Mutational analysis of a minibinder against a response regulator receiver domain

A lysine set between acidic side chains and a hydrophobic patch is the most distinctive residue of this site. The target is a response regulator receiver domain-containing protein from Alphaproteobacteria, and the binder is a helical minibinder of 81 residues. All structures and binding effects are computed, and none has been tested experimentally.

Target sequence: MSKVQSVAIVDDDIAIREALQDLLKSCGYRTQTFASAEEFLAGCHLGRIGCIILDIKMAGLSGIELQAELVSRDSAPPIIFLTSQFDASVRAAALAAGAIAFLEKPVDDEILLESLKSAMPG

Starting binder: SDEEESFSEEERERLVKEARKRFERALKKIVKKFGKSPEVKKKLSDYEFYFQMLAKLILRGKKSKKYYKKLMKFIDELEKI

Predicted complex (target, then binder):
């Protein structure tokens, strides 16, 4: 039996973090929230993170740079990008680097939850 | 208690529908004022996503009064932009 794992939410908008946290908790997920990539790197316990929902454009390290850092450490949990910023080359690079999904805000909660089930099948 | 934390199902649907109308008017004003630059489009996408998440939480019923208060505060702020 594996340990209970959390969904990490990394987004610099407090309103988005809080709403996502509440939505995912209502669906039975445990969550942890981080306002920046740096806060995530400093404060996360990677062994307890089953999936990261990650915005791309943030002050400091971008979501793509965070992905690269985690990959370089051979420790990246499944990553779902959830962003308001479309760029086809960024999407292609993120998926090539192993992201589970690349979703553009606003996204239907059913699509987000399906991606989470794929990342955290249990 | 449930009454203090939640609206009835019929109330939740009505309140979300009314909130959507105010929200859409607020977004139209923002577009008229600031245009559709990439930065504005990003903000509008974030606003729409936040509205959708709060609306879903309200419609689910549990703590719907809490989420409605958050939604009204959000729309109030948008109307000031």
């Amino acid at each position: 039996m594996s340990k209970v794992q959390s969904v990490a939410i990394v987004d610099d908008d407090i309103a988005i973090r809080e709403a996502l946290q509440d939505l995912l908790k209502s669906c039975g997920y445990r969550t942890q929230t981080f306002a920046s990539a740096e806060e995530f790197l400093a404060g996360c316990h990677l062994g307890r993170i089953g999936c990261i929902i990650l915005d791309i454009k943030m002050a400091g390290l971008s979501g793509i740079e965070l992905q690269a850092e985690l990959v370089s450490r051979d420790s990246a949990p499944p990553i779902i990008f959830l962003t308001s910023q479309f760029d086809a080359s960024v999407r292609a690079a993120a998926l090539a680097a192993g992201a589970i999904a690349f979703l553009e805000k606003p996204v239907d909660d059913e699509i987000l939850l399906e991606s989470l089930k794929s990342a955290m099948p249990g | 208690s449930d009454e203090e934390e939640s609206f009835s199902e019929e109330e939740r649907e009505r309140l979300v529908k009314e909130a959507r109308k105010r929200f859409e008017r607020a977004l139209k004003k923002i577009v008229k004022k600031f245009g559709k630059s990439p930065e504005v489009k990003k903000k509008l996408s974030d606003y729409e996503f936040y509205f959708q998440m709060l609306a879903k939480l309200i419609l689910r019923g549990k703590k719907s009064k809490k989420y409605y208060k958050k939604l009204m505060k959000f729309i109030d702020e948008l109307e000031k932009i």

The binder's second helix supplies most of the starting interface. Its Asp46 pairs with that lysine, target Lys105, while its Phe49, Tyr50 and Met53 cover a patch that includes target Ile16, Ala19 and Leu20. The third helix reaches target Glu18 and Asp22. Each trial mutates the best design so far, called the reference, and is judged against it.

Trial 1. With Glu48→Tyr/Arg60→Lys/Lys70→Gly, the binder is predicted to bind far more loosely. In the reference, Glu48 rests on target Pro106, Arg60 bonds to target Ser26 and Asp109, and Lys70 forms salt bridges with target Glu18 and Asp22. The variant sits differently, with no stable partner for Tyr48 or Lys60, and Gly70 only grazes target Ala96. No mutation can be singled out, and the starting design remains the reference.

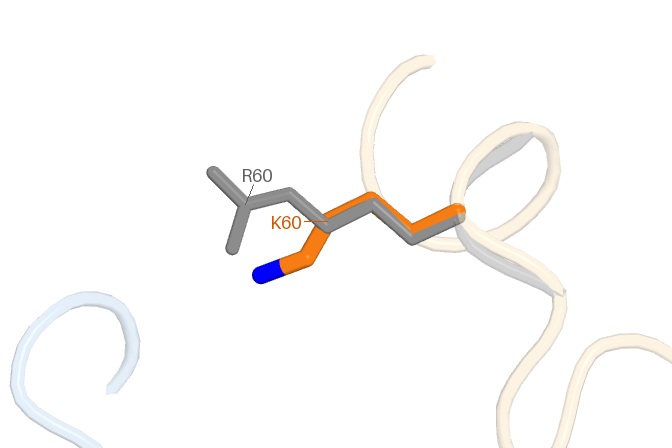
Arg60→Lys is shown with the old binder laid onto the new pose, the old side chain gray and the new one orange; target residues, blue in close-ups, are too distant to appear. Only one of the repeated predictions is pictured each time, with dashes for its possible hydrogen bonds; only those that persist from model to model count as bonds in the text.

Trial 2. As a result of Met53→Leu, predicted affinity increases. Midway along the second helix, methionine contacts target Ile16, Ala19 and Leu20, whereas leucine keeps only Ala19 and Leu20. Binder Phe49 also leaves target Leu20, and binder Lys70 loses its salt bridge to target Asp22. These losses do not explain the gain, although the less flexible leucine may be cheaper to fix in place. Leu53 is carried forward.

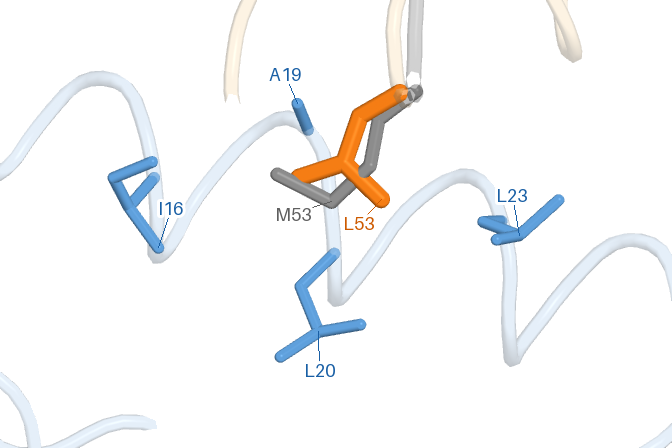
Met53→Leu is shown with target Ile16, Ala19, Leu20 and Leu23.

Trial 3. The Lys56→Tyr variant loses predicted affinity. Both side chains reach from the second helix to target Leu23 and Asp109. Tyrosine adds contact with target Leu113 but cannot keep the salt bridge to Asp109, which suggests that charge pairing is worth more here than extra hydrophobic surface. Lys56 stays.

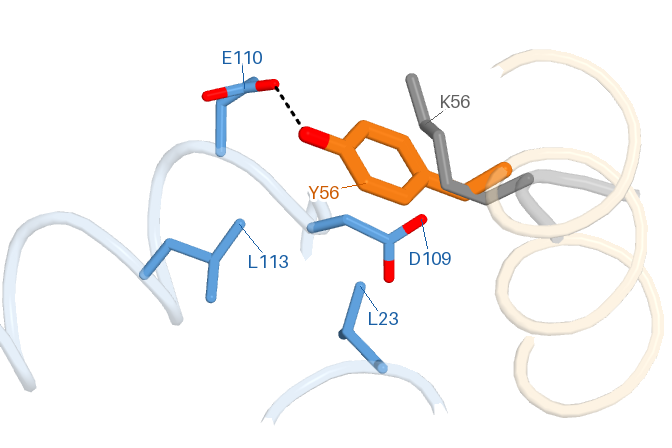
Lys56→Tyr is shown with target Leu23, Asp109, Glu110 and Leu113.

Trial 4. The computed change in binding for Tyr50→Gln is a decrease. The tyrosine lies over target Ala15 and Ala19, while glutamine only brushes target Ala15 and Ile16. Target Asp22 regains its salt bridge with binder Lys70 but loses a hydrogen bond from binder Tyr67. A broad ring probably covers the small alanines better than a slender polar chain, and Tyr50 is retained.

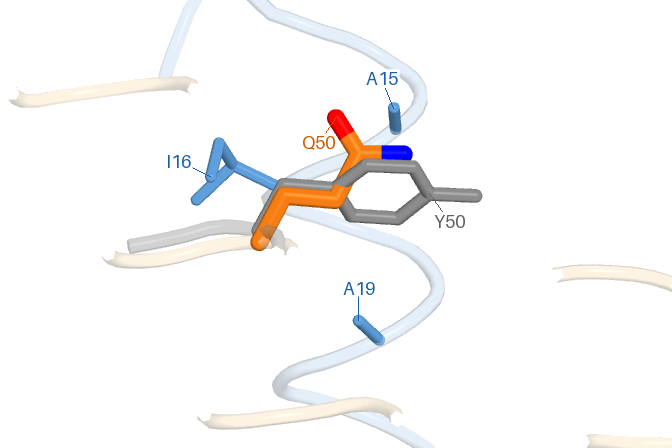
Tyr50→Gln is shown with target Ala15, Ile16 and Ala19.

Trial 5. The predicted effect of Ser45→Ala/Asp46→Ala/Leu57→Lys on binding is a large reduction. In the reference, Ser45 touches target Ser84, Asp46 pairs with target Lys105, and Leu57 lies against target Ala19, Asp22 and Leu23. The variant cannot be placed reliably, so its contacts are unknown. Removing a salt bridge and charging a packing position could each contribute. The reference stands.

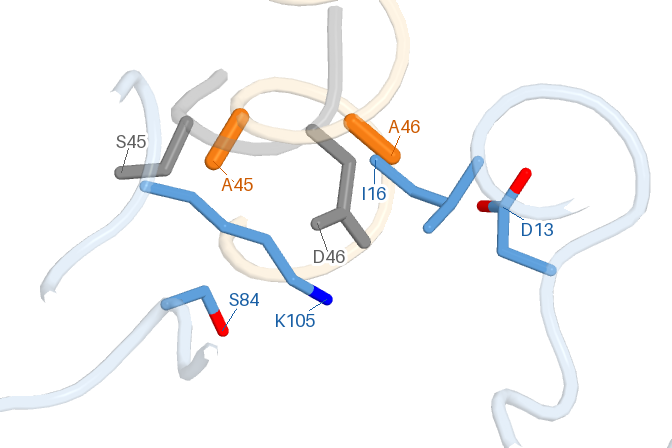
Ser45→Ala/Asp46→Ala is shown with target Asp13, Ile16, Ser84 and Lys105.

Trial 6. With Leu57→Met, the binder is expected to hold the target more loosely. Methionine keeps contact with target Asp22 and Leu23 but not Ala19, while binder Phe49 returns to target Leu20. Leucine's branched shape may fit this part of the target helix better, so hydrophobicity alone seems insufficient. Leu57 is kept.

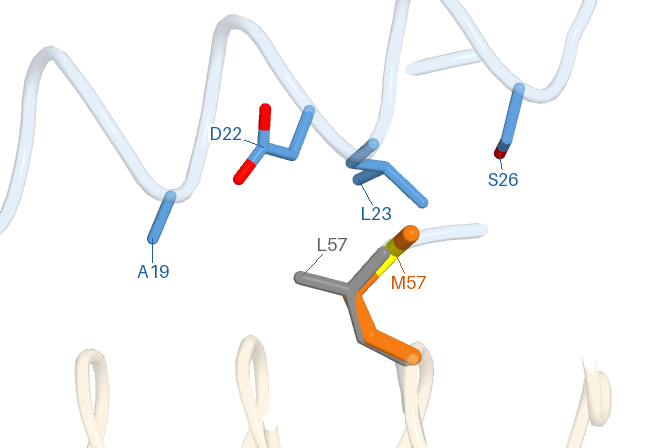
Leu57→Met is shown with target Ala19, Asp22, Leu23 and Ser26.

Trial 7. Following Tyr67→Leu, modelled affinity decreases. From the third helix, tyrosine leans on target Asp22 and hydrogen-bonds to it; leucine has no hydroxyl and scarcely reaches it. That loss apparently outweighs gains elsewhere, where binder Phe49 meets target Leu20 and binder Lys56 and Arg60 form salt bridges with target Asp108 and Asp109, respectively. Tyr67 stays.

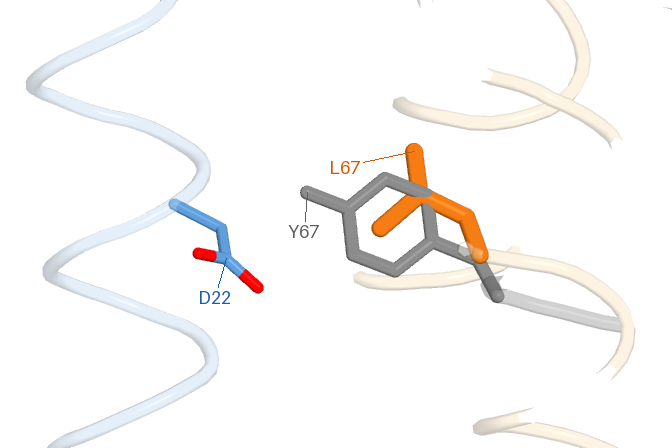
Tyr67→Leu is shown with target Asp22.

Trial 8. The Leu53→Ser variant suffers a large loss of predicted affinity. Leucine covers target Ala19 and Leu20, and with serine the model finds no dependable binding arrangement. Since both methionine and leucine support a defined complex, this position probably needs nonpolar bulk that a small hydroxyl side chain cannot supply. The reference is unchanged.

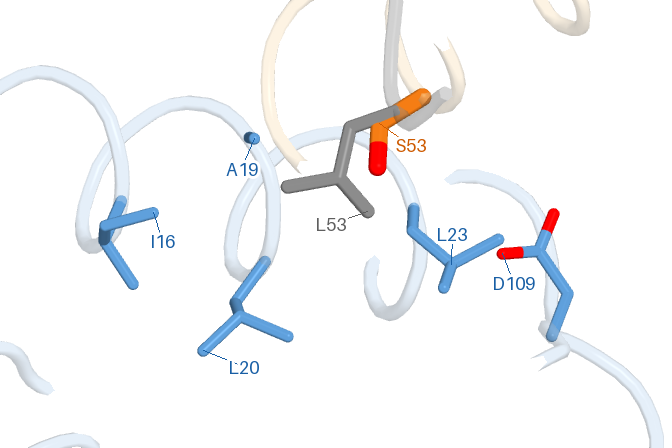
Leu53→Ser is shown with target Ile16, Ala19, Leu20 and Leu23.

Trial 9. For Glu48→Asp/Leu57→Phe/Arg60→Leu, the computed change in binding is a large decrease. Asp48 still touches target Pro106, but Phe57 misses target Ala19, and Leu60 gives up the hydrogen bond to target Ser26 without finding another partner. Binder Leu53 also leaves target Leu20. New contacts, including a hydrogen bond from binder Gln52 to the backbone of target Val107, evidently do not compensate. Positions 57 and 60 are plausible causes, though neither is isolated, and the variant is dropped.

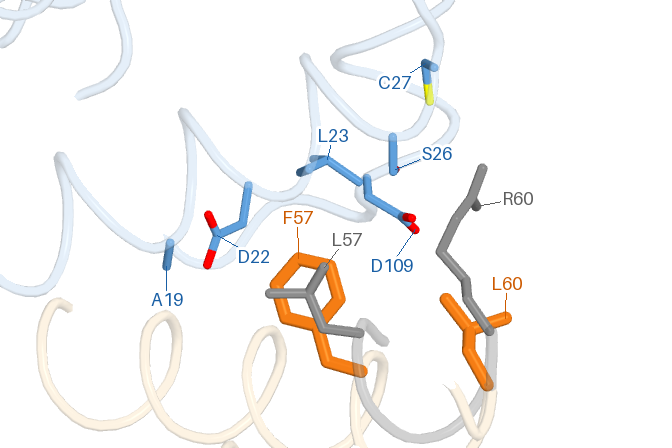
Leu57→Phe/Arg60→Leu is shown with target Ala19, Asp22, Leu23, Ser26 and Asp109.

Trial 10. The modelled effect of Tyr50→Phe/Leu53→Ser/Lys56→Thr is a large reduction in binding. Phe50 preserves the ring's contacts with target Ala15 and Ala19, but Ser53 loses target Leu20 and hardly reaches Ala19. Thr56 leaves target Leu23 and replaces the salt bridge to target Asp109 with a hydrogen bond. Target Asp22 again trades its hydrogen bond with binder Tyr67 for a salt bridge with binder Lys70. Ser53 could account for the result, given trial 8, but the other mutations may contribute. None is kept.

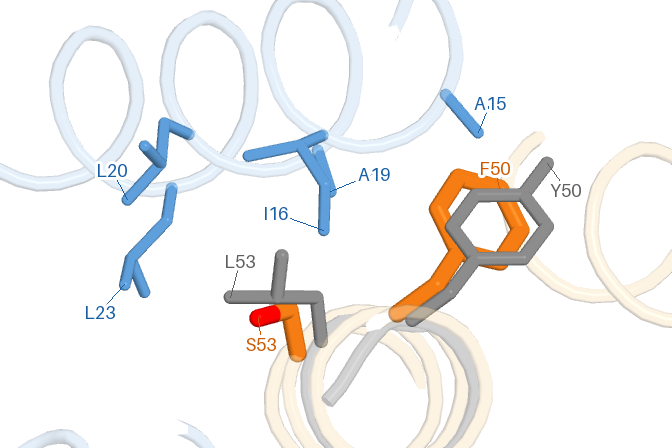
Tyr50→Phe/Leu53→Ser is shown with target Ala15, Ile16, Ala19 and Leu20.

Trial 11. Once Leu57→Asn is introduced, the binder is predicted to bind much more loosely. Packing against target Ala19, Asp22 and Leu23 gives way to a hydrogen bond with the Ala19 backbone, and binder Asp46 no longer sits near the like charge of target Asp13. Neither change appears to repay the lost nonpolar contact, and Leu57 remains.

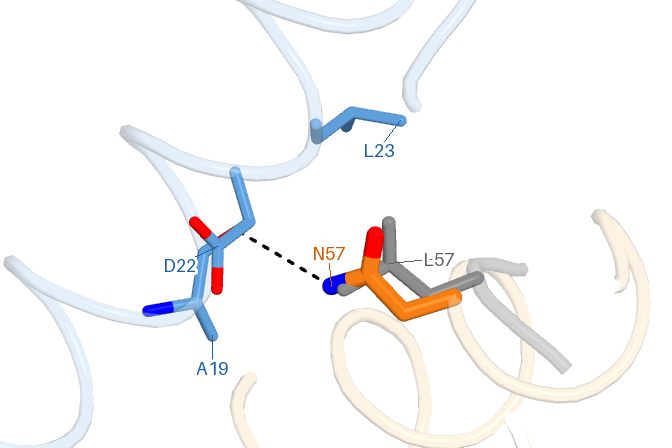
Leu57→Asn is shown with target Ala19, Asp22 and Leu23.

Trial 12. As a result of Asp46→Glu, computed affinity increases. Early in the second helix, aspartate forms a salt bridge with target Lys105. Glutamate lacks that bridge in this model and is still near target Asp13, but it lies against target Ile16 and Ser84 and hydrogen-bonds to the serine. Binder Tyr50 also gains contact with target Ile16. The extra methylene probably improves reach and packing, and Glu46 joins the reference.

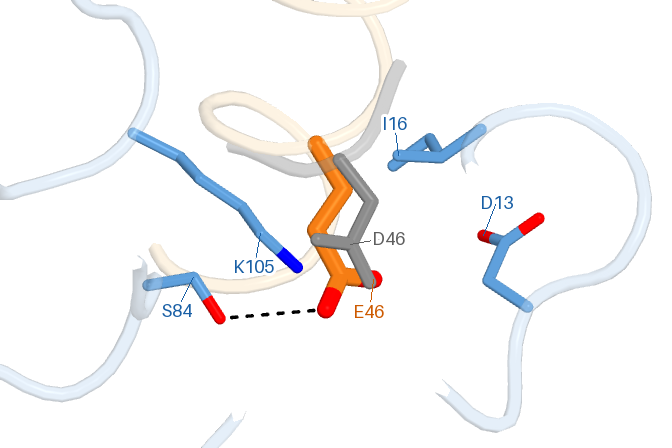
Asp46→Glu is shown with target Asp13, Ile16, Ser84 and Lys105.

Trial 13. The Gln52→Met variant keeps about the same predicted affinity. Glutamine skims the target loop at Pro106 and Val107, whereas methionine settles against target Val107 and Asp108. The closer contact brings no clear benefit by itself, so the reference retains Gln52.

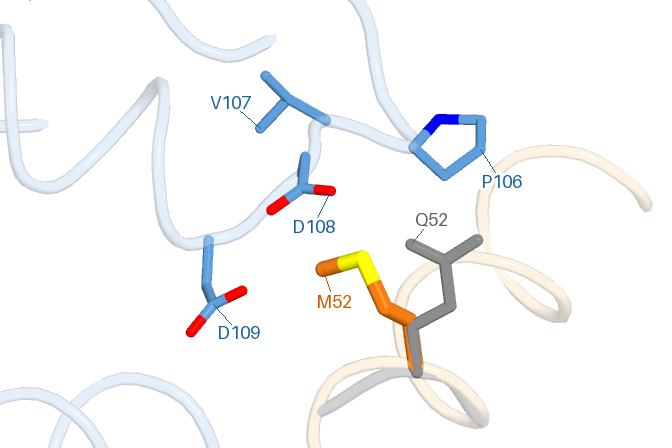
Gln52→Met is shown with target Pro106, Val107, Asp108 and Asp109.

Trial 14. The predicted change in binding for Lys42→Ala/Glu48→Lys/Gln52→Met is an increase. Ala42 and Lys48 keep their predecessors' contacts with target Gln85 and Pro106, respectively, and Met52 again meets target Val107 and Asp108. Binder Ser45 gains contact with target Ser84, and binder Glu46 now lies against target Lys105, forming a salt bridge. Because Met52 alone is neutral, the gain likely involves the other mutations or the combination; Lys48 may suit a target loop that runs into Asp108 and Asp109. All three are carried forward.

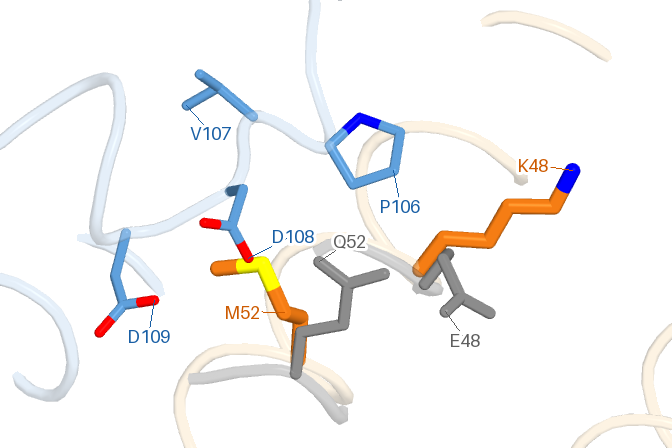
Glu48→Lys/Gln52→Met is shown with target Pro106, Val107, Asp108 and Asp109.

Trial 15. Against the reference, the expected effect of Glu46→Ala/Tyr50→Arg/Leu57→Lys is a large reduction in binding. The mutations remove the acid paired with target Lys105 and put positive charges where Tyr50 and Leu57 cover the target helix from Ala15 to Leu23. No trustworthy complex emerges. Those charges probably suit the largely nonpolar surface poorly, but the individual effects cannot be separated. The reference stands.

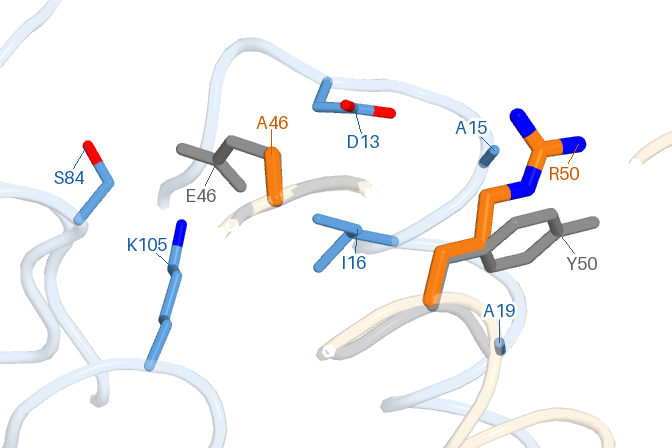
Glu46→Ala/Tyr50→Arg is laid onto the earlier design's pose, with target Asp13, Ala15, Ile16, Ala19, Ser84 and Lys105.

Trial 16. With Ser45→Lys/Glu46→Pro/Leu57→Lys, the binder is predicted to bind far more loosely. The original side chains engage target Ser84, Lys105 and the helix around Ala19, while the variant's placement is too uncertain to assign contacts. Proline may distort the second helix, and Lys57 recurs from trials 5 and 15, but neither is tested alone. The variant is not adopted.

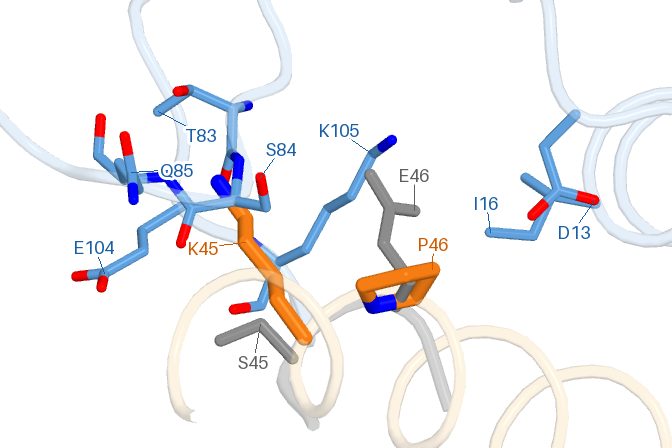
Ser45→Lys/Glu46→Pro is laid onto the earlier design's pose, with target Asp13, Ile16, Ser84, Gln85 and Lys105.

The best design overall comes from trial 14 and carries Lys42→Ala/Asp46→Glu/Glu48→Lys/Gln52→Met/Met53→Leu. It is predicted to bind far better than the starting design, and its interface is modelled with confidence.

Final binder: SDEEESFSEEERERLVKEARKRFERALKKIVKKFGKSPEVKAKLSEYKFYFMLLAKLILRGKKSKKYYKKLMKFIDELEKI

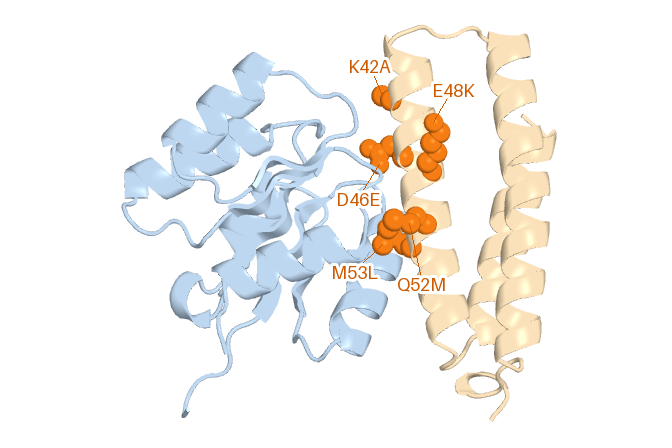
The final complex is shown with the target pale blue, the binder pale orange and the side chains that differ from the start as orange spheres.

For this target, the predictions favor a helix with a closely fitted hydrophobic face: leucines at binder positions 53 and 57 against target Ala19, Leu20 and Leu23, and tyrosine at 50 over target Ala15, Ile16 and Ala19. Binder Phe49 spans target Ile16, Leu82 and the Lys105 loop, although no trial tests it. Around this core, they favor glutamate at 46 near target Ser84 and Lys105, lysine at 56 for target Asp108 and Asp109, and tyrosine at 67 for target Asp22. Binder Ala42, Lys48 and Met52 are supported only as a group, and Arg60, which bonds to target Ser26, is never changed alone. The predictions disfavor small polar residues at 53 or 57, methionine at 57, glutamine at 50, combinations that put positive charge into the hydrophobic face, and hydrophobic replacements that sacrifice the salt bridge at 56 or the hydrogen bond at 67.